# Interface edits in a minibinder against a bacterial Mrr domain protein

The target is a bacterial restriction endonuclease type IV Mrr domain-containing protein.

Target sequence: MRSSQEIKLHDTIIATLKNLYTNRGAVSVATINDKIPPAFDGVGVDLIIKSQFKMIFKVETESTVTEGSAIHWKQISEKAGLFYLLVPEPLKTEASAIIKQLAIPKIIVSTYRIVDNKLRFGNLP

Starting binder sequence: MEKFTKEELKELLIKIIERYFEKIGESDKPEYLELLRKLIEKVLETISKKLKKPNPPEFLLEYLHAAAVELGIDIDFSEVIDEVEKEVN

Backbone model:
């Protein structure tokens, strides 16, 4: 379960991504709510962006990069065209190992880190 | 300068893919070359179907990711994209 700090980081990352893509002219299909996540085919996701493709986002934090969470990653990957899994940069290897162990197809591992109090992303359009 | 023609996007995409294969260098095998060919073909096909007007370069990674997903290729383009973008400036 996420700490209060992790919840704030999670929500901040989602808001940052939404602003990033809407500033590029993409259409946000779902919005962030504290209690009602966007639904994607019956599975909760963090953000849905209509750009050149429909992009589905799930943001993990330090305590949630786990095999338990990966059950949801697999459910999303089975339905999504473009699925971005965002993880803390230090946990990229752990996330990739879980994906490989569970044979989860069609998932793009992206990263985030905080540099000079700003979010920086890797492997993200 | 902020938007690229379809041909300019294709050239940039090919350059990104070529640079990626340069970075993995001596580890290349015939099966990797076949995957490269398939990736390039799929990207060019997708661009031809979707692009009807100039697009900003940030859409390139979206197209690369979509092609990689369809082909089942697990490639991280982020470092290569940064390098190519610096060279284009």
């Amino acid at each position: 379960m996420r700490s209060s700090q992790e919840i704030k980081l999670h929500d901040t990352i989602i808001a940052t991504l939404k602003n990033l893509y809407t500033n590029r002219g993409a259409v946000s299909v779902a919005t962030i709510n504290d209690k009602i996540p966007p639904a994607f085919d019956g599975v909760g996701v963090d953000l849905i962006i209509k750009s050149q493709f429909k992009m589905i986002f799930k943001v993990e934090t330090e305590s949630t990069v786990t095999e338990g969470s990966a059950i949801h990653w697999k459910q999303i990957s089975e339905k999504a065209g473009l699925f971005y899994l965002l993880v803390p940069e230090p946990l990229k290897t752990e996330a990739s190992a879980i994906i490989k162990q569970l044979a989860i197809p069609k998932i793009i591992v992206s990263t985030y880190r905080i540099v000079d109090n700003k979010l920086r992303f890797g492997n993200l359009p | 300068m902020e938007k690229f023609t379809k041909e300019e996007l294709k050239e940039l995409l090919i350059k990104i893919i070529e640079r990626y294969f340069e970075k993995i260098g001596e580890s290349d095998k015939p099966e990797y070359l076949e995957l490269l060919r398939k990736l390039i073909e799929k990207v060019l096909e997708t661009i031809s179907k979707k692009l009807k007007k100039p697009n900003p370069p940030e859409f390139l990674l979206e197209y690369l990711h979509a092609a990689a997903v369809e082909l089942g290729i697990d490639i991280d383009f982020s470092e290569v994209i940064d390098e190519v973008e610096k060279e284009v400036n």

All structures and binding outcomes here are computed, and none is measured.

## Helix 3 and its adjoining loop

The first mutant carries F59K and A67I in binder helix 3, where Phe59 rests against target Gln52 and Ala67 makes no lasting contact. Predicted recognition of the target is poorer than in the starting design, which remains the reference, the best design so far. No reliable pose emerges, so the cause is unclear.

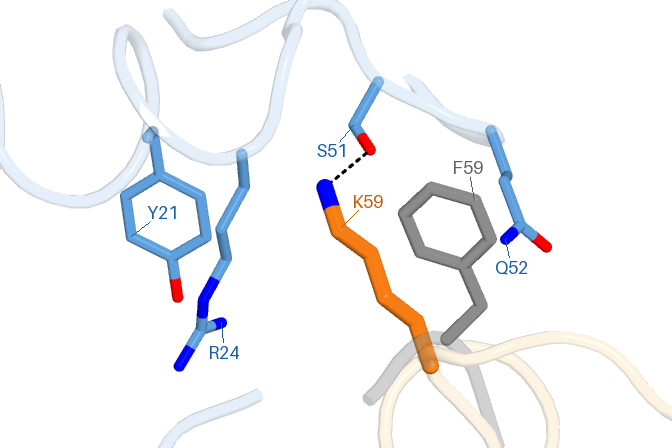
F59K near target Arg24, Ser51 and Gln52, with the old side chain gray, the new one orange and target residues blue. In every panel, a dashed line is a polar contact in that particular model; some don't hold up in repeat predictions, and the text doesn't count them.

E62I and H65Y replace binder Glu62, which hydrogen-bonds to target Ser51 and the Gln52 and Phe53 backbone, and binder His65, which bonds to target Tyr84 and Asn123. With both in place, predicted binding falls sharply. The binder cannot be placed reliably, plausibly because two polar anchors change at once.

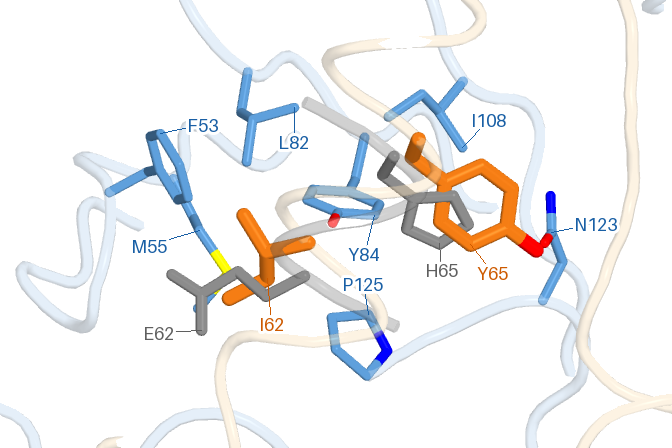
E62I and H65Y overlaid on the reference pose, near target Phe53, Tyr84 and Asn123.

N55L changes a loop residue that grazes target Gln52, and A66Y enlarges one touching target Phe53 and Leu82. This mutant is expected to surpass the reference in binding, and both edits are kept. Binder Tyr66 lies against target Phe53, while binder Leu55 has no persistent partner. These contacts do not explain the gain.

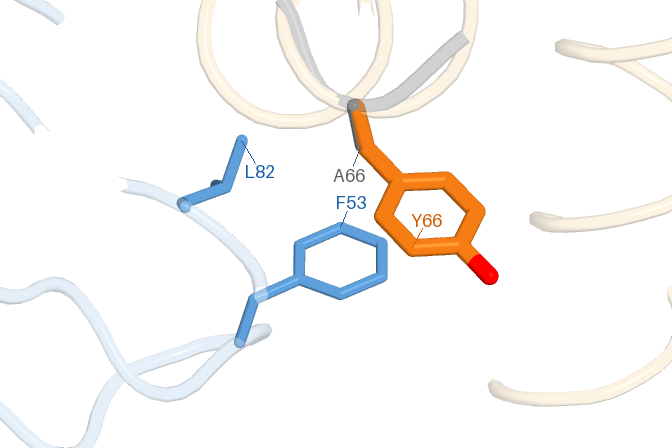
A66Y beside target Phe53 and Leu82.

L61K and E62M alter binder Leu61, which touches target Pro125, and the glutamate bonded to the target's Ser51–Phe53 loop. The mutant is predicted to come out far behind the reference. Both new side chains still touch the target, but methionine forms none of the glutamate's hydrogen bonds, and binder Lys50 releases the target Gln52 backbone. Nonpolar contact appears to be a poor substitute here.

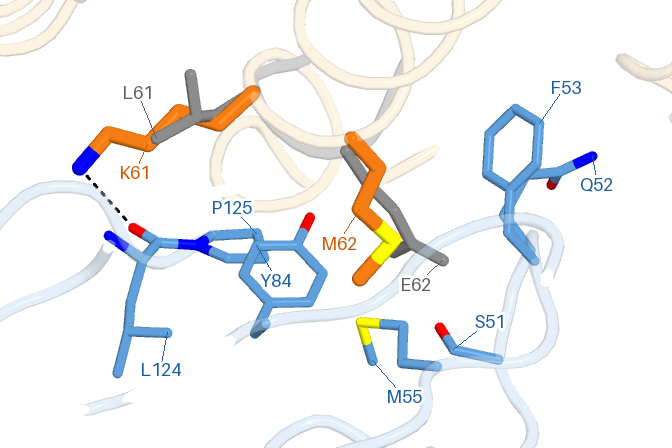
E62M and L61K near target Ser51, Phe53, Met55 and Pro125.

L61Y, Y63S and Y66A change residues that touch, respectively, target Pro125, Gln52 with Phe53, and Phe53. In the model, they disfavor complex formation. Binder Tyr61 still meets target Pro125, and binder Ala66 meets target Phe53 and Leu82. Binder Ser63 keeps a hydrogen bond to target Gln52 but lacks the ring's packing, which may contribute to the decline.

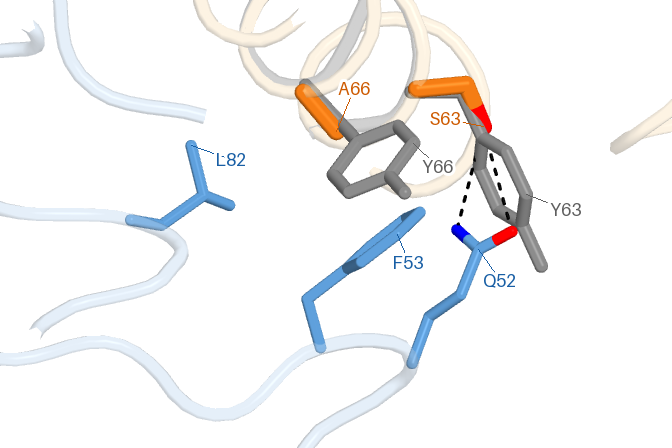
Y63S and Y66A beside target Gln52, Phe53 and Leu82.

F59K and Y66A remove rings that contact target Gln52 and Phe53, respectively. Their predicted effect is to weaken binding, although binder Lys59 gains a hydrogen bond to target Ser51. Both mutants containing F59K lose ground, suggesting that phenylalanine fits better, but neither isolates the edit.

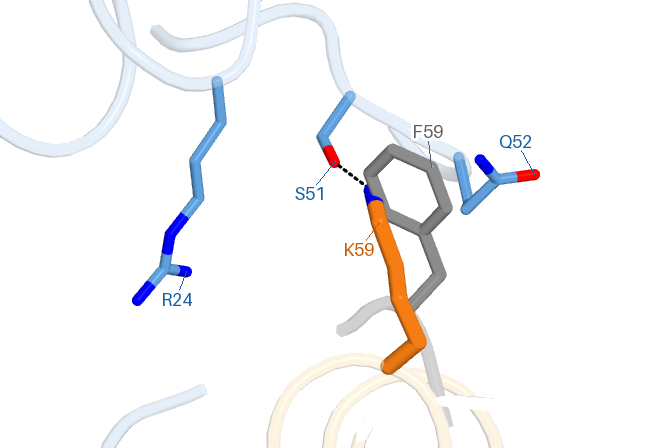
F59K near target Arg24, Ser51 and Gln52.

## Helix 2 and the target's Lys106–Ile108 patch

T46Y changes a helix 2 residue touching target Phe53, and V69E changes a helix 3 residue touching target Lys106 and Ile108. Predicted recognition is poorer than in the reference. Both new side chains keep these partners, but binder Glu69 forms no salt bridge with the lysine. An unpaired charge beside isoleucine may be costly.

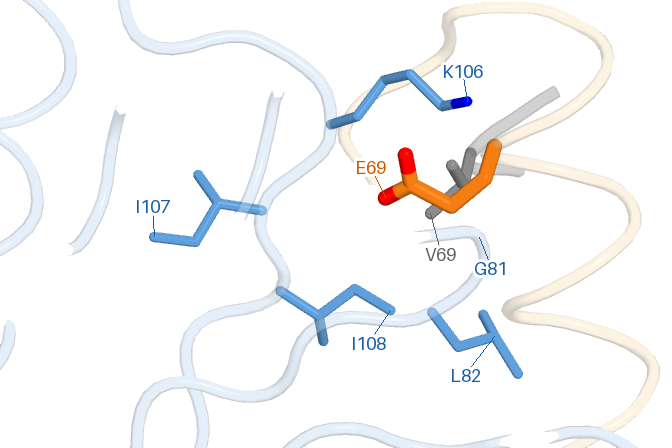
V69E near target Leu82, Lys106 and Ile108.

V69D alters the same valine, while D76I replaces a loop aspartate that forms a salt bridge with target Lys92 and touches target Asn123. With these edits, modelled binding drops steeply, and the pose is uncertain. Adding charge at a nonpolar contact and removing it at a polar one could both contribute.

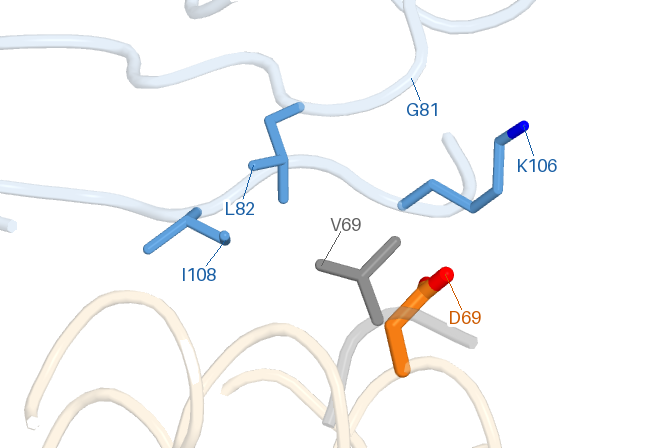
V69D near target Leu82, Lys106 and Ile108.

L13A shortens a helix 1 residue with no regular target contact, and T46I replaces the threonine against target Phe53. The mutant is expected to bind better and becomes the reference. Binder Ile46 keeps that contact, Ala13 makes none, and binder Lys50 and Leu55 now lean on target Gln52. Isoleucine may suit the aromatic ring better, though L13A could act indirectly.

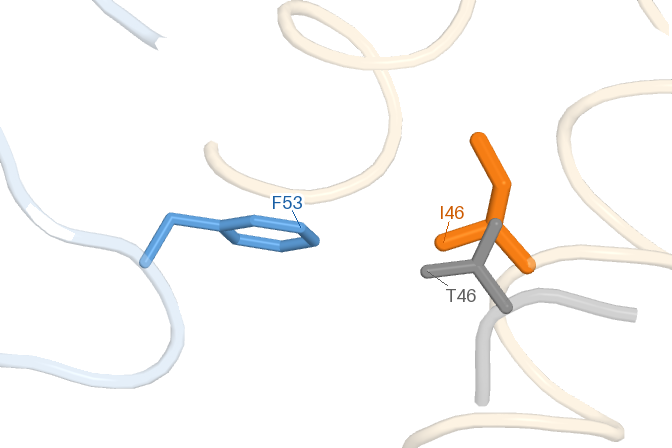
T46I beside target Phe53.

## The binding face of helix 3

E62F replaces the glutamate bonded to the target's Ser51–Phe53 loop, and Y66V shrinks a residue now touching target Phe53, Gly81 and Leu82. The prediction puts this mutant far behind the reference. Both replacements still reach target Phe53, but binder Ile46 no longer does. Phenylalanine cannot accept the glutamate's hydrogen bonds, a likely cause.

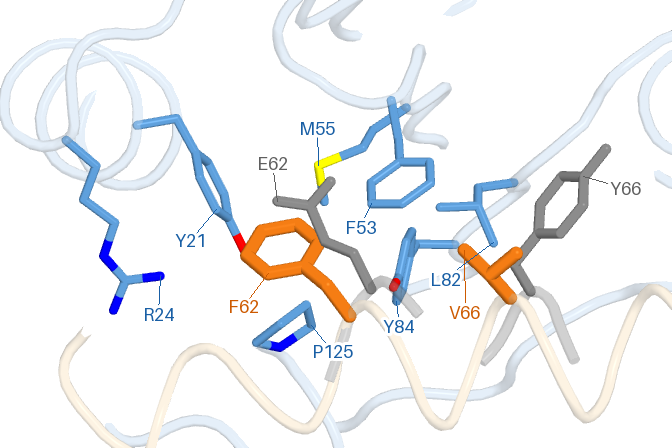
E62F and Y66V near target Phe53, Met55, Leu82 and Pro125.

Y63W and H65L replace the tyrosine bonded to target Gln52 and the histidine bonded to target Tyr84 and Asn123. They are predicted to strongly disfavor complex formation, and no dependable pose results. Leucine's side chain cannot hydrogen-bond, and tryptophan may be too bulky.

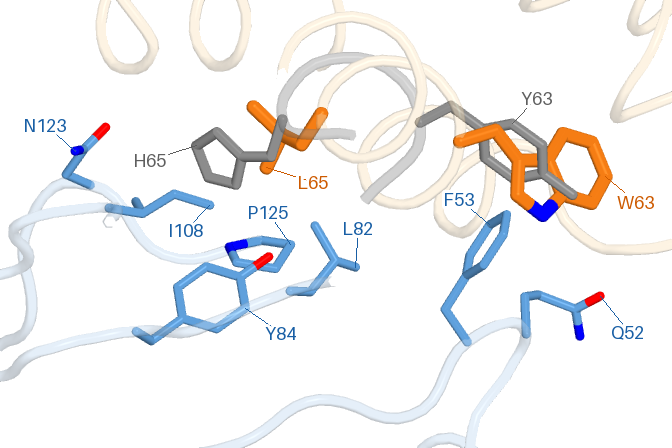
H65L and Y63W near target Gln52, Phe53, Tyr84 and Asn123.

F59Y adds a hydroxyl to a ring now touching target Arg24, Val27 and Gln52, while Y63T removes the ring against target Gln52 and Phe53. The computed effect is much weaker binding. Both new residues only skim the target, and binder Lys50 loses its contacts. As with Y63S, a small residue seems to leave the target loop poorly supported.

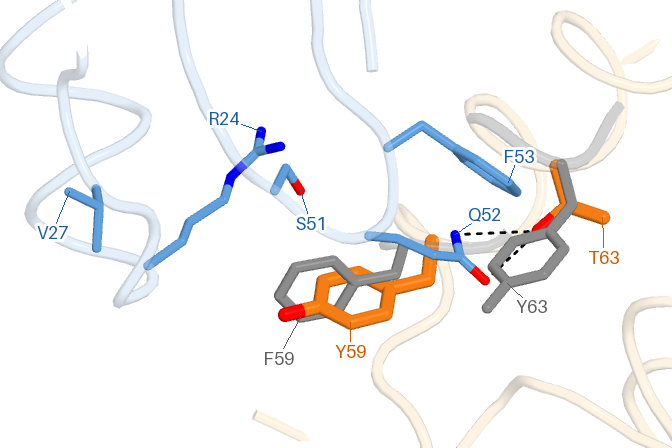
F59Y and Y63T near target Arg24, Val27, Gln52 and Phe53.

E31K reverses a helix 2 charge outside the interface, F59L replaces the ring against target Arg24, Val27 and Gln52, and V69F enlarges the valine on target Lys106 and Ile108. Predicted recognition is far poorer. Binder Leu59 makes only glancing contact, and binder Phe69 leaves target Ile108 for Gly81 and Leu82. A shape mismatch at either site could be responsible.

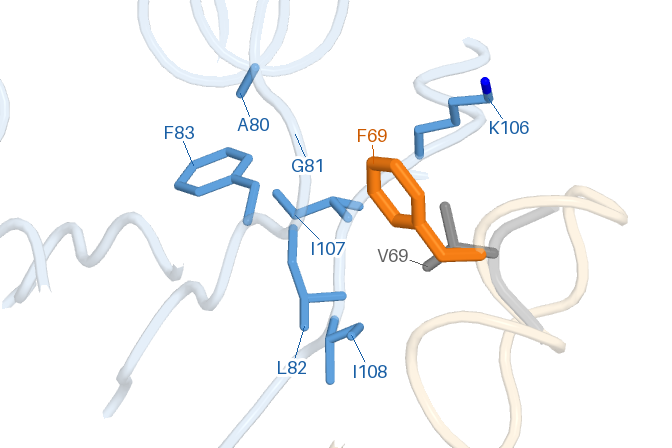
V69F near target Gly81, Leu82, Lys106 and Ile108.

## The flanking loops and the interface center

L55N and D76H change the binder's loops, where Leu55 touches target Gln52 and Asp76 meets target Lys92 and Asn123. With both in place, predicted binding falls sharply. Binder Asn55 has no stable contact, and binder His76 merely brushes the aspartate's partners. Loosening both flanks of helix 3 is a plausible explanation.

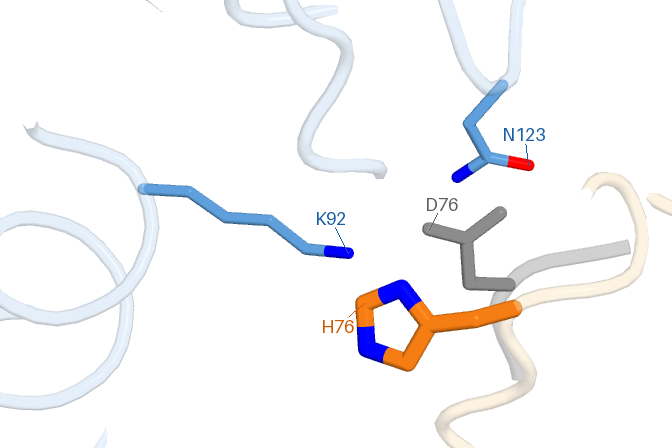
D76H beside target Lys92 and Asn123.

K50R and E62H alter two residues bonded to the target Gln52 backbone, and I75V trims a loop residue that grazes target Asn123. The mutant is expected to fall short of the reference in binding. Binder Arg50 keeps its bond, Val75 has no lasting contact, and His62 bonds instead to target Tyr21 and Tyr84. These new bonds apparently do not replace the glutamate's hold on the loop.

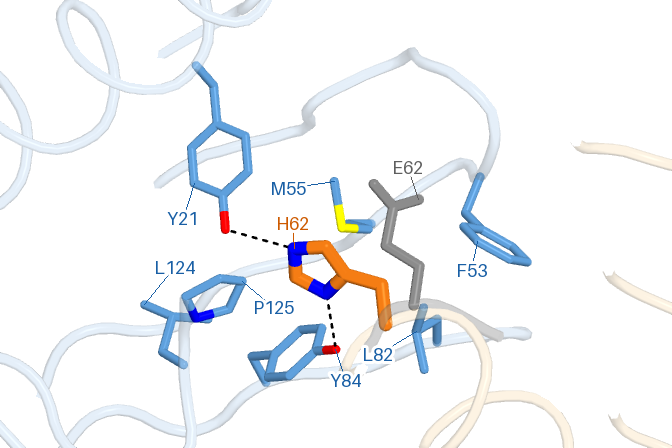
E62H near target Tyr21, Phe53 and Tyr84.

P57L changes a helix 3 residue with no steady partner, L61Q replaces the leucine on target Leu124 and Pro125, and Y66A removes the ring on target Phe53, Gly81 and Leu82. The mutant is predicted to come out ahead and becomes the reference. Binder Gln61 hydrogen-bonds to the target Leu124 backbone, binder Ala66 touches target Phe53, and binder Leu57 stays off the interface. A salt bridge joins binder Glu58 to target Arg24, while that between binder Asp76 and target Lys92 is lost. The new bonds may help, as may removing a helical proline, but no edit is isolated.

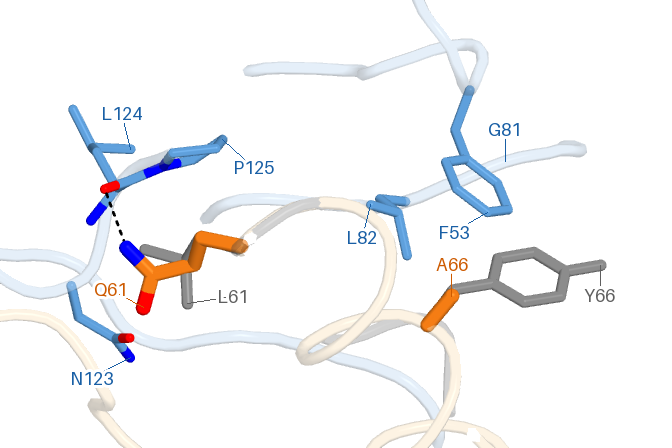
L61Q and Y66A near target Phe53, Leu82, Leu124 and Pro125.

E62L, V69L and D76S replace the loop-binding glutamate, the valine on target Lys106 and Ile108, and the aspartate now bonded to the target Asn123 backbone. In the model, they strongly disfavor complex formation. All three new residues touch the target, but the hydrogen bonds from binder positions 62 and 76 vanish, along with the salt bridge to target Arg24. These polar losses probably matter.

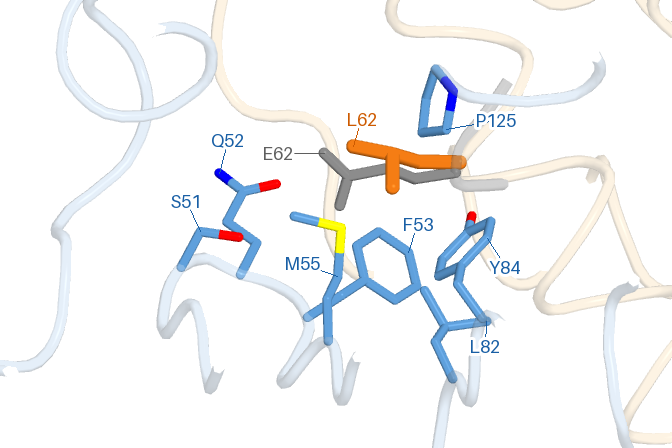
E62L near target Ser51, Gln52, Phe53 and Met55.

K50L and E62I replace residues bonded to the target's Ser51–Phe53 loop, and H65S replaces the partner of target Tyr84 and Asn123. Their predicted effect is to weaken binding greatly, so the reference stands. Lost hydrogen bonds are a likely cause, though the pose is too uncertain to show this.

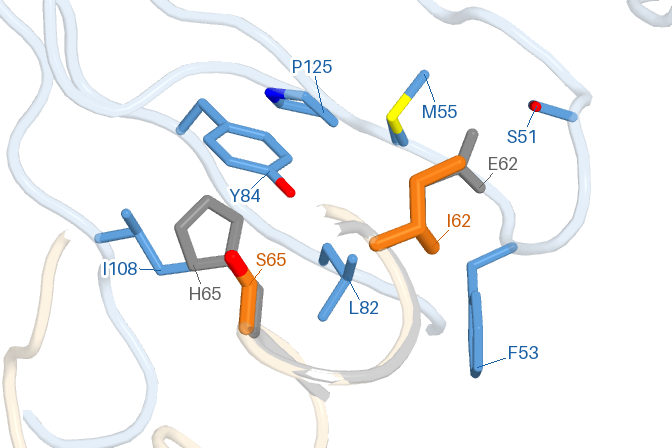
E62I and H65S overlaid on the reference pose, near target Ser51, Phe53 and Tyr84.

## The whole interface

The best design carries L13A, T46I, N55L, P57L and L61Q, with position 66 back at alanine. It is predicted to bind far better than the start, with a confidently modelled interface.

Final binder sequence: MEKFTKEELKELAIKIIERYFEKIGESDKPEYLELLRKLIEKVLEIISKKLKKPLPLEFLQEYLHAAAVELGIDIDFSEVIDEVEKEVN

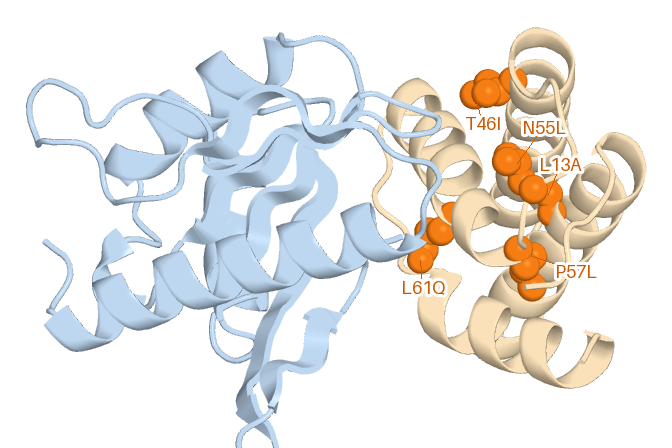
The final complex, with the target pale blue, the binder pale orange and side chains that differ from the start as orange spheres.

The predictions favor a binder that holds the target's Ser51–Phe53 loop through hydrogen bonds from a glutamate at position 62 and a lysine at 50. Binder Ile46, Leu55, Phe59 and Tyr63 surround that loop with nonpolar and aromatic surface. On the adjoining surface, the models prefer binder His65 bonded to target Tyr84 and Asn123, a compact Val69 against target Ile108, and an aspartate at 76 beside target Asn123. The best design also uses glutamine at 61 to reach the target backbone, and both alanine and tyrosine at 66 occur in improved mutants.

The predictions argue against replacing binder Glu62, His65 or Asp76, exchanging the rings at 59 and 63, or placing negative charge or extra bulk at 69. Every mutant combines edits, so these preferences are inferred from recurring patterns.